On the target, the binder covers a compact patch made from one face of a helix and two neighboring loops. The target is an acylphosphatase from Actinomycetaceae, possibly one domain of a longer protein; the binder is a nanobody of 114 residues.

Target sequence: MSGDQYLKAVDVVVRGHVQGVGFRYRTMWAADEQGVAGWVRNEYDGSVKIHVEGVEHRVDMFLQTLRRGFPGARVSRLETSRSTPEGLRDFKVVY

Starting binder sequence: QVQLQESGGGLVQAGGSLRLSCAASGSTSSPPLMGWYRQAPGKQREFVAISYRDLTGYAGSVKGRFTISRDNAKNTVYLQMNSLEPEDTAVYYCNVISRGRYYWGQGTQVTVSA

Predicted structure:
């Protein structure tokens, strides 16, 4: 089926030096650039948790941006798992 | 291409204040993500503050003392630095992301004496 767009949802745990370094706000920027929805949250264990959903290609580009990292942050590992779309319409920093 | 010009650095006594400015010139077609970073001698460049849309964020070490703001008409971001401490001594860099590209200024020195 040429031209079909597939929806994808992914849960992500980001490990490394990723809290207190502007990571959540740069994640929101990355989500806005790709037009994907979801949320990002600091976790008490020092990781950042993300839920992202949207058109599959756009979700994949968003994940690639996270793997490259952001200034002042150091991503040691992205742990991804497939998730179920929640029907979200925007991307938010949550607390 | 975006070019950045920082200004406002200098020498100040502990407890004092400085205001940094970063003017962006060139084409910015989407809401830019703008931020401040700093690098002290012998240390890695570290995050200070970030502004995107209506949201701001700060490093824990500067929260409550530093305020980031923007003038979108002038494509300028500001960093108001109050209650300065010797540990704030660093070269401060402006950073802008526009259309997926990172732009850095050349930096402005801030020196806080005891």
């Amino acid at each position: 089926m040429s031209g079909d767009q597939y929806l994808k949802a992914v849960d992500v745990v980001v490990r490394g030096h990723v809290q207190g370094v502007g990571f959540r706000y740069r994640t929101m920027w990355a989500a806005d650039e790709q037009g994907v929805a979801g949320w990002v949250r600091n976790e008490y264990d020092g990781s950042v948790k993300i839920h992202v959903e949207g058109v599959e290609h756009r979700v994949d580009m968003f994940l690639q941006t996270l793997r490259r990292g952001f200034p002042g942050a150091r991503v040691s590992r992205l742990e991804t798992s497939r998730s179920t779309p929640e029907g979200l319409r925007d991307f938010k920093v949550v607390y | 291409q975006v070019q950045l010009q920082e200004s406002g650095g200098g020498l100040v006594q502990a407890g004092g204040s400085l205001r940094l400015s970063c003017a962006a010139s060139g084409s910015t077609s989407s809401p830019p993500l703008m931020g401040w970073y700093r690098q002290a001698p012998g240390k890695q460049r570290e995050f200070v503050a970030i502004s995107y849309r209506d949201l701001t964020g700060y490093a824990g070490s500067v929260k409550g003392r530093f305020t980031i703001s923007r003038d979108n008409a002038k494509n300028t971001v500001y960093l108001q630095m109050n209650s300065l401490e010797p540990e704030d001594t660093a070269v401060y860099y402006c950073n802008v992301i526009s259309r997926g590209r990172y732009y850095w200024g050349q930096g402005t020195q801030v020196t806080v004496s005891a």

Residues are numbered sequentially along each chain, so binder positions may differ from standard antibody numbering. The helical part of the patch offers Arg24, Tyr25, Arg26, Met28, Trp29, Asp32 and Glu33 of the target. The loops add Gly20, Val21 and Gly22 on one side, and Pro71 and Gly72 on the other. The surface therefore mixes exposed aromatic and nonpolar groups with both positive and negative charges.

In the starting design, CDR1 contributes Leu33, which rests on target Arg26 and Trp29. CDR2 supplies Ile50, Tyr52, Arg53 and Leu55, and CDR3 supplies Asn95, Ile97 and Tyr102. Framework residues Tyr37, Phe47 and Trp104 complete the contact, with Phe47 against the glycine-rich loop and Trp104 against Pro71. All structures and binding effects described here are calculated, not measured, and only experiments could confirm them.

Each variant is compared with the working design, meaning the design with the best computed binding up to that point.

### Variant 1: positions 95 and 97

This variant has two mutations in CDR3: tryptophan in place of Asn95 and glutamine in place of Ile97. In the working design, Asn95 hydrogen-bonds to target Arg26, while Ile97 packs against Arg26 and Trp29.

The calculation strongly disfavors the pair, and the working design stays as it was. The model no longer settles on a reliable placement, so no new contacts can be read. A likely reason is that the pair trades a small polar partner for Arg26 and a nonpolar partner for Trp29 for side chains of a different size and character. The two effects cannot be separated.

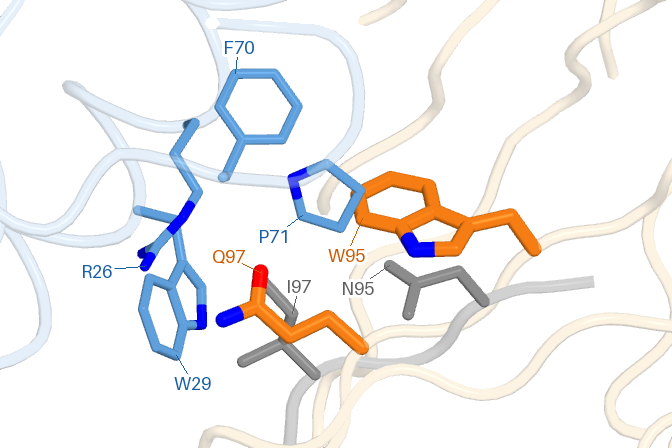
Tryptophan in place of Asn95 and glutamine in place of Ile97, near target Arg26, Trp29, Phe70 and Pro71; old side chains are gray, new ones orange and target residues blue. These views use one predicted model apiece and draw its polar contacts as dashes; the text follows the consensus of the predictions, so the two can differ.

### Variant 2: position 56

The single mutation is tryptophan in place of Thr56, in CDR2. Thr56 sits at the margin of the interface and makes only slight contact with target Tyr25.

Computed binding goes down sharply, and the mutation is not carried forward. The predicted complex loses its definition, leaving no dependable contacts for Trp56. Size is the probable problem: tryptophan is far bulkier than threonine, and this position may lack room for it.

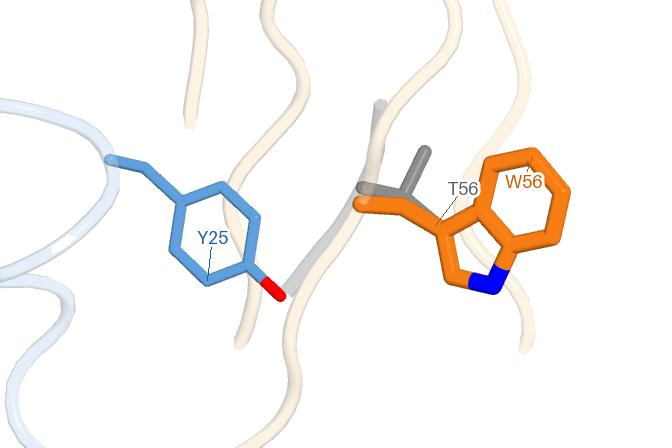
Tryptophan in place of Thr56, near target Tyr25.

### Variant 3: positions 30, 57 and 97

Three mutations are combined: arginine in place of Ser30 in CDR1, aspartate in place of Gly57 in CDR2, and leucine in place of Ile97 in CDR3. Ser30 has no lasting contact with the target, Gly57 only grazes Tyr25, and Ile97 packs against Arg26 and Trp29.

Predicted binding is essentially unchanged, so the working design is kept. Arg30 still finds no stable partner. Asp57 forms a salt bridge with target Arg24 and packs on Tyr25, whereas Leu97 keeps Trp29 but loses Arg26. The new charge pairing may be offset by the lost packing, although the combination does not prove it.

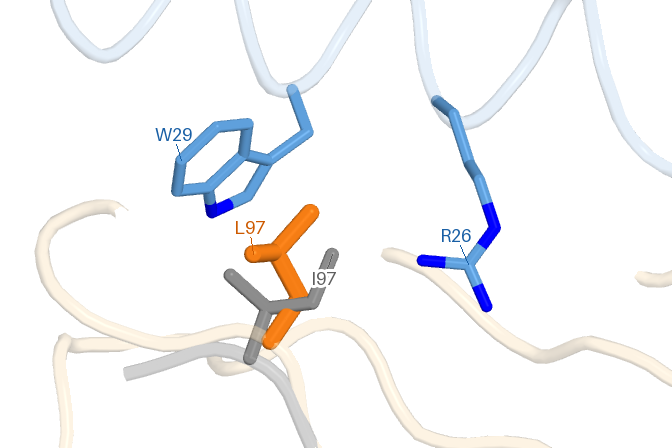
Leucine in place of Ile97, near target Arg26 and Trp29.

### Variant 4: position 102

Here valine takes the place of Tyr102, near the end of CDR3. Tyr102 packs on target Pro71.

The variant is predicted to bind worse, and the tyrosine stays. Val102 makes no steady contact with the target, although Tyr37 of the binder now also packs on Arg26. Valine is smaller than tyrosine and has no aromatic ring, which probably explains why the contact with Pro71 disappears.

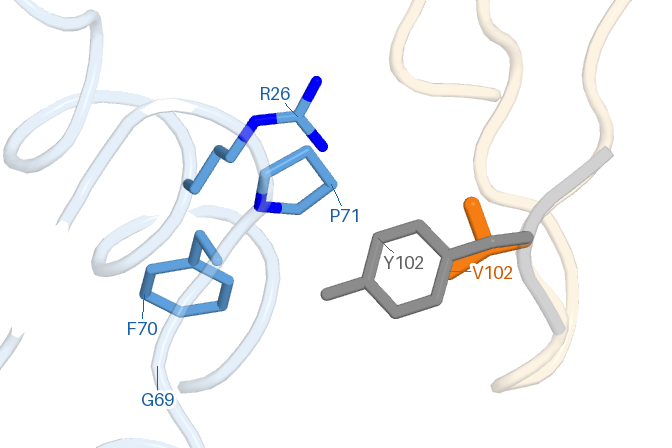
Valine in place of Tyr102, near target Arg26, Gly69, Phe70 and Pro71.

### Variant 5: positions 33, 52 and 57

Three mutations span CDR1 and CDR2: tyrosine in place of Leu33, phenylalanine in place of Tyr52, and arginine in place of Gly57. Leu33 packs on target Arg26 and Trp29. Tyr52 packs on Met28, Trp29 and Asp32 and hydrogen-bonds to Asp32. Gly57 lies lightly against Tyr25.

The set is predicted to impair binding, and none of it is retained. The binder moves to a different part of the target. Tyr33 now packs on Leu7, Glu53, Gly54 and Gly87 and hydrogen-bonds to Glu53; Phe52 has only light contact with Gly35, Ala37, Gly54 and Leu88; Arg57 packs on Tyr6. Because the whole pose changes, the loss cannot be assigned to any one mutation.

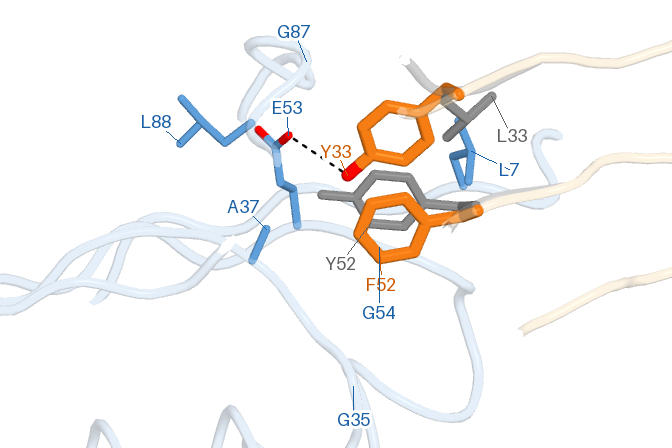
Tyrosine in place of Leu33 and phenylalanine in place of Tyr52, near target Leu7, Gly35, Ala37, Glu53, Gly54, Gly87 and Leu88, with the old binder laid onto the new pose.

### Variant 6: positions 52, 53 and 57

All three mutations are in CDR2: phenylalanine in place of Tyr52, leucine in place of Arg53, and alanine in place of Gly57. Tyr52 packs on target Met28, Trp29 and Asp32 and hydrogen-bonds to Asp32. Arg53 forms a salt bridge with the same aspartate, and Gly57 brushes Tyr25.

A large predicted loss follows, and the working design does not change. The binding pose becomes uncertain. Phenylalanine lacks tyrosine's hydroxyl and leucine lacks arginine's charge, so Asp32 probably loses both of its polar partners.

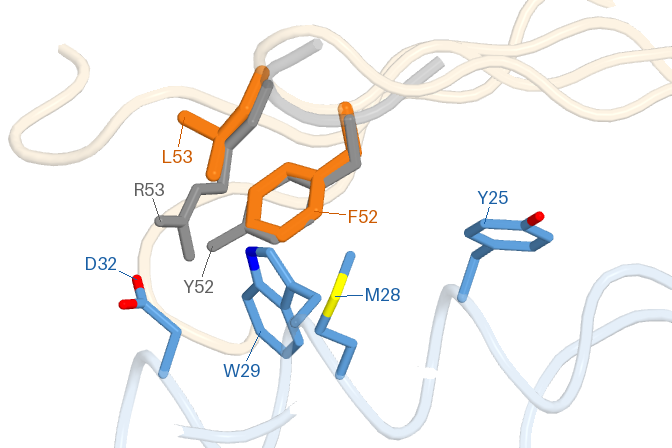
Phenylalanine in place of Tyr52 and leucine in place of Arg53, near target Tyr25, Met28, Trp29 and Asp32.

### Variant 7: positions 52 and 97

Histidine replaces Tyr52, and leucine replaces Ile97. The tyrosine packs on target Met28, Trp29 and Asp32 and hydrogen-bonds to Asp32; the isoleucine packs on Arg26 and Trp29.

The calculation disfavors this pair by a wide margin, so both original residues remain. No trustworthy arrangement emerges at the interface. Histidine is smaller and more polar than tyrosine and may cover the nonpolar surface less well, but the paired mutation prevents a firm assignment.

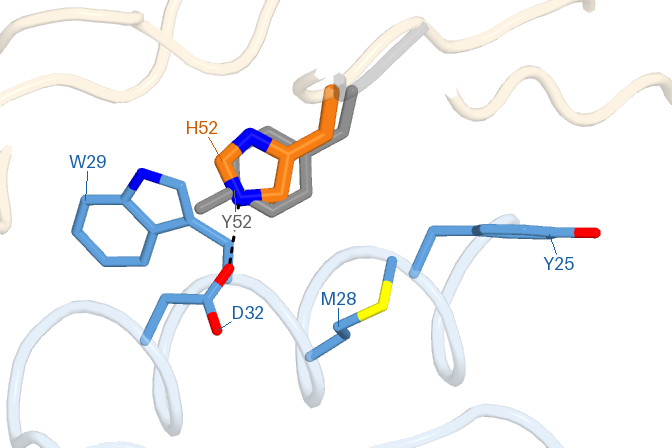
Histidine in place of Tyr52, near target Tyr25, Met28, Trp29 and Asp32.

### Variant 8: positions 52 and 99

Aspartate replaces Tyr52 and methionine replaces Arg99 in CDR3. Tyr52 has the contacts with Met28, Trp29 and Asp32 already described, including its hydrogen bond; Arg99 has no consistent target contact.

This variant is predicted to bind much worse and is set aside. Its placement on the target is unresolved. An aspartate near target Asp32 would put two negative charges close together, a plausible source of repulsion, and it also lacks the aromatic ring.

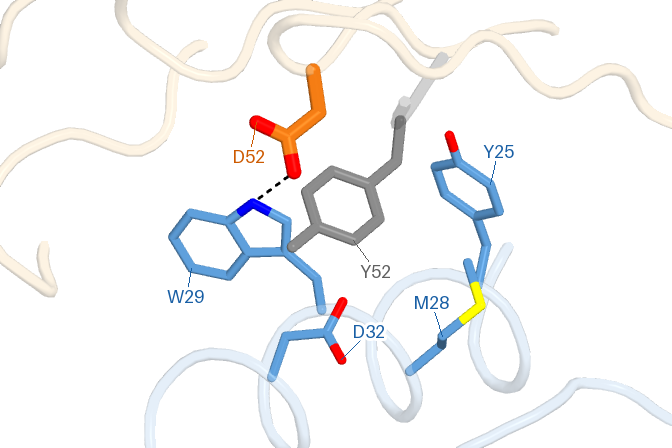
Aspartate in place of Tyr52, near target Tyr25, Met28, Trp29 and Asp32.

### Variant 9: position 52

This time the only mutation is isoleucine in place of Tyr52, which packs on target Met28, Trp29 and Asp32 and hydrogen-bonds to Asp32.

Computed binding falls heavily, and Tyr52 is kept. The prediction gives no well-defined interface. As a single mutation, this ties the loss directly to position 52. Isoleucine is nonpolar but has neither an aromatic ring nor a hydroxyl, which suggests that greasiness alone is not enough here.

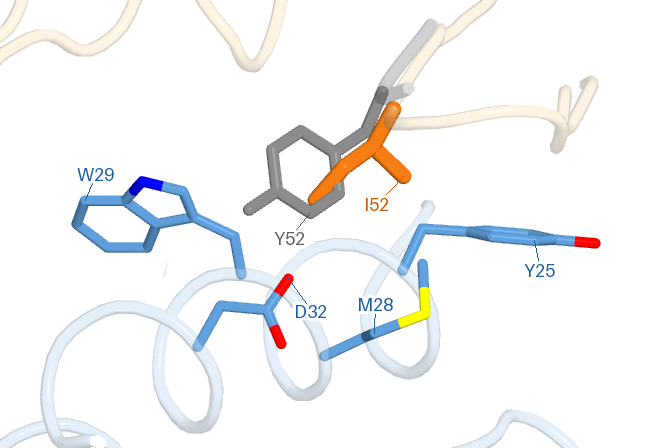
Isoleucine in place of Tyr52, near target Tyr25, Met28, Trp29 and Asp32.

### Variant 10: positions 52 and 100

Leucine replaces Tyr52, and aspartate replaces Gly100 in CDR3. Tyr52 retains its packing and hydrogen bond in the working design, while Gly100 only skims target Trp29.

The pair brings another large predicted loss and is not adopted. Again, the modelled complex is too uncertain to list new contacts. Leucine, like isoleucine, lacks the ring and hydroxyl of tyrosine; the added charge at position 100 may also matter.

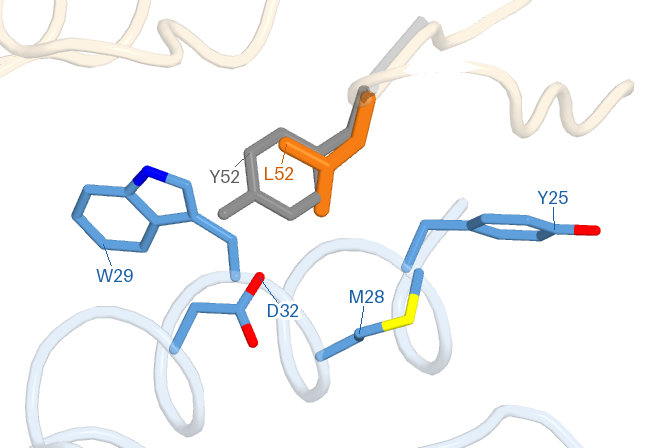
Leucine in place of Tyr52, near target Tyr25, Met28, Trp29 and Asp32.

### Variant 11: positions 53 and 98

Lysine replaces Arg53 in CDR2, and leucine replaces Ser98 in CDR3. Arg53 forms a salt bridge with target Asp32, whereas Ser98 has no stable contact.

The calculation favors this variant, and both mutations enter the working design. Lys53 preserves the salt bridge, as expected from its positive charge, and Leu98 still has no steady target contact. These contacts do not explain the gain, nor do they show which mutation is responsible.

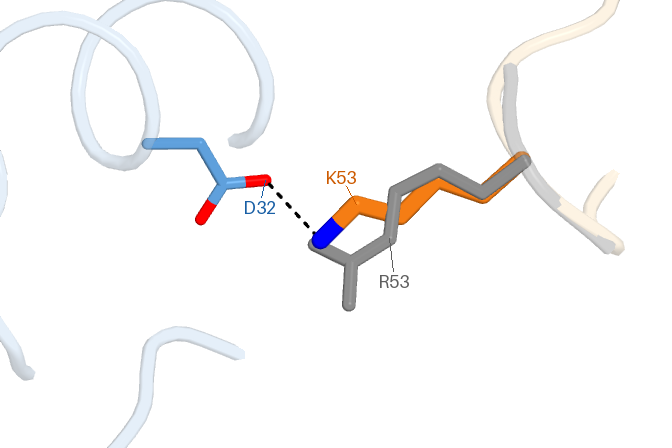
Lysine in place of Arg53, near target Asp32.

### Variant 12: position 97

The mutation is glycine in place of Ile97. In the current working design, the isoleucine packs on target Trp29.

Binding is predicted to improve, so Gly97 joins Lys53 and Leu98 in the working design. The backbone of Gly97 hydrogen-bonds to Trp29, the backbone of Gly100 does the same with Glu33, and Tyr102 now packs on Trp29. Removing the side chain probably lets CDR3 lie closer to the helix.

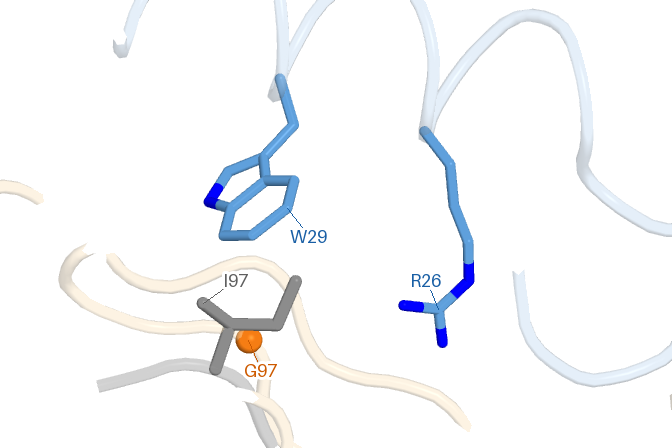
Glycine in place of Ile97, near target Arg26 and Trp29.

### Variant 13: positions 50 and 102

Phenylalanine replaces Ile50 in CDR2, and histidine replaces Tyr102 in CDR3. Ile50 packs on target Tyr25 and Arg26; Tyr102 packs on Arg26, Trp29 and Pro71.

A steep drop in computed binding leaves the working design unchanged. Phe50 packs on Gly22 and Tyr25, while His102 hydrogen-bonds to Arg26 and still packs on Trp29 and Pro71. Elsewhere, Tyr52 no longer packs on Asp32, and the Thr56 backbone loses its hydrogen bond to Tyr25. These modest changes do not fully account for so large a loss.

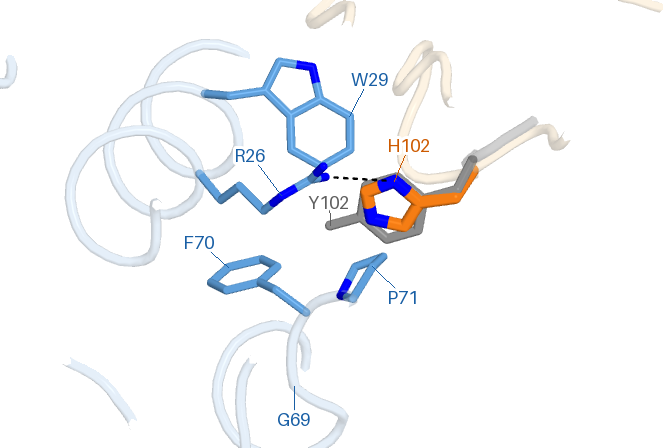
Histidine in place of Tyr102, near target Arg26, Trp29, Gly69, Phe70 and Pro71.

### Variant 14: positions 57 and 99

Phenylalanine replaces Gly57, and histidine replaces Arg99. Both original residues make marginal contacts, Gly57 with target Tyr25 and Arg99 with Glu33.

The computed effect is neutral, and neither mutation is carried forward. Phe57 packs on Gly20, Gly22 and Tyr25, and the backbone of His99 hydrogen-bonds to Glu33, but the Thr56 backbone loses its bond to Tyr25. The added nonpolar contact may simply be balanced by that loss.

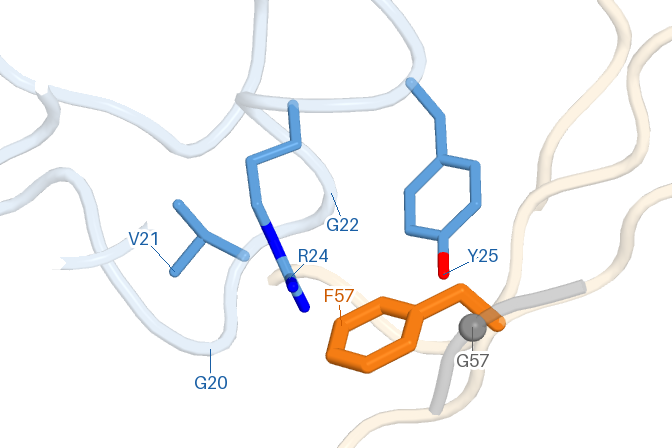
Phenylalanine in place of Gly57, near target Gly20, Val21, Gly22, Arg24 and Tyr25.

### Variant 15: positions 95 and 97

Glutamate replaces Asn95, and tyrosine replaces Gly97. Asn95 hydrogen-bonds to target Arg26; Gly97 uses its backbone to hydrogen-bond to Trp29.

This pair is predicted to impair binding severely, and the working design stands. Glu95 forms a salt bridge with Arg26, Tyr97 packs on Trp29, and Tyr102 gains a hydrogen bond to Arg26. Against this, Tyr37 loses its bond to the Pro71 backbone and the Gly100 backbone loses Glu33. Bulk at position 97 may disturb CDR3, but the contacts leave much unexplained.

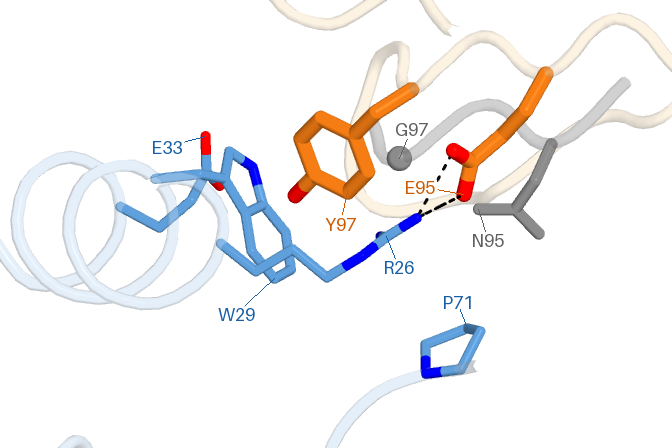
Glutamate in place of Asn95 and tyrosine in place of Gly97, near target Arg26, Trp29, Glu33 and Pro71.

### Variant 16: positions 55, 57 and 102

Glycine replaces Leu55, aspartate replaces Gly57, and aspartate replaces Tyr102. Leu55 packs on target Tyr25, Met28 and Val93; Gly57 lightly meets Tyr25; Tyr102 packs on Arg26, Trp29 and Pro71.

The combination yields a predicted gain, and all three mutations are carried forward. Asp57 pairs with Arg24 and packs on Tyr25, Asp102 pairs with Arg26, and Tyr52 adds packing on Tyr25. Gly55 barely reaches Tyr25, and backbone hydrogen bonds from Thr56 and Gly97 disappear, as does the Tyr37 bond to the Pro71 backbone. Two new opposite-charge pairings probably help, but the individual contributions remain unknown.

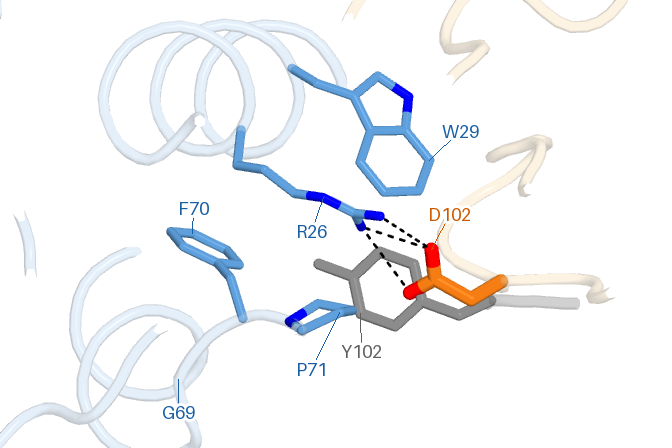
Aspartate in place of Tyr102, near target Arg26, Trp29, Gly69, Phe70 and Pro71.

### Variant 17: position 55

Isoleucine replaces Gly55, which makes only faint contact with target Tyr25 in the working design.

The mutation is disfavored by the calculation, and glycine remains. Ile55 packs on Tyr25 and Met28, and the Arg99 backbone gains a hydrogen bond to Glu33, yet Tyr52 no longer packs on Tyr25. The bulkier side chain may displace Tyr52 from that contact.

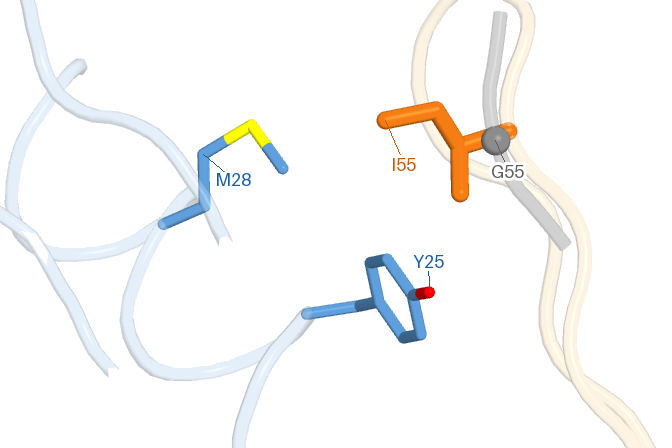
Isoleucine in place of Gly55, near target Tyr25 and Met28.

### The final design and what the target favors

The best computed design is the working design from Variant 16. It differs from the start by Lys53, Gly55, Asp57, Gly97, Leu98 and Asp102, and its predicted binding is far better than that of the start.

Final binder sequence: QVQLQESGGGLVQAGGSLRLSCAASGSTSSPPLMGWYRQAPGKQREFVAISYKDGTDYAGSVKGRFTISRDNAKNTVYLQMNSLEPEDTAVYYCNVGLRGRDYWGQGTQVTVSA

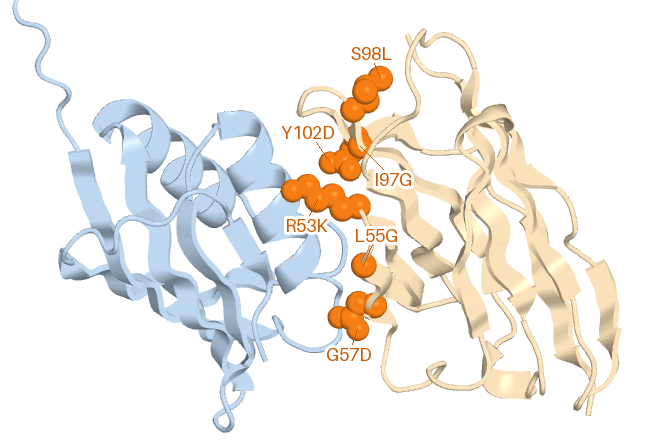
The whole final complex, with the target in pale blue, the binder in pale orange, and the side chains that differ from the start shown as orange spheres.

The predictions favor a binder that matches this patch's charges while keeping an aromatic anchor on the helix. Tyrosine at position 52 is the clearest requirement: it packs on target Tyr25, Met28, Trp29 and Asp32 and hydrogen-bonds to Asp32. Every replacement tried there accompanies a predicted loss, although only isoleucine was tested alone.

Position 53 suits a positive side chain facing Asp32. Lysine and arginine both form that salt bridge, and the reason for the gain with lysine and Leu98 is unresolved. Aspartate at 57 and 102 can pair with Arg24 and Arg26, but its benefit at both positions appears only in combination. Asp57 also occurs in a neutral variant, and valine at 102 is unfavorable by itself.

Asn95 offers a polar contact to Arg26; both replacements fail in the calculation, each alongside a change at 97. Glycine is favored at 97, and at 55 it is preferred over isoleucine in the final setting. Leu33, Ile50, Phe47 and Trp104 supply the surrounding nonpolar contacts, with Tyr37 adding a hydrogen bond to Arg26.

The predictions advise against losing the aromatic ring and hydroxyl at 52, placing tryptophan at 56, or adding bulk at 55 or 97 merely to gain contact. Several variants make new contacts and still score no better in the calculation, so a new contact is worth little if it disturbs the rest of the interface.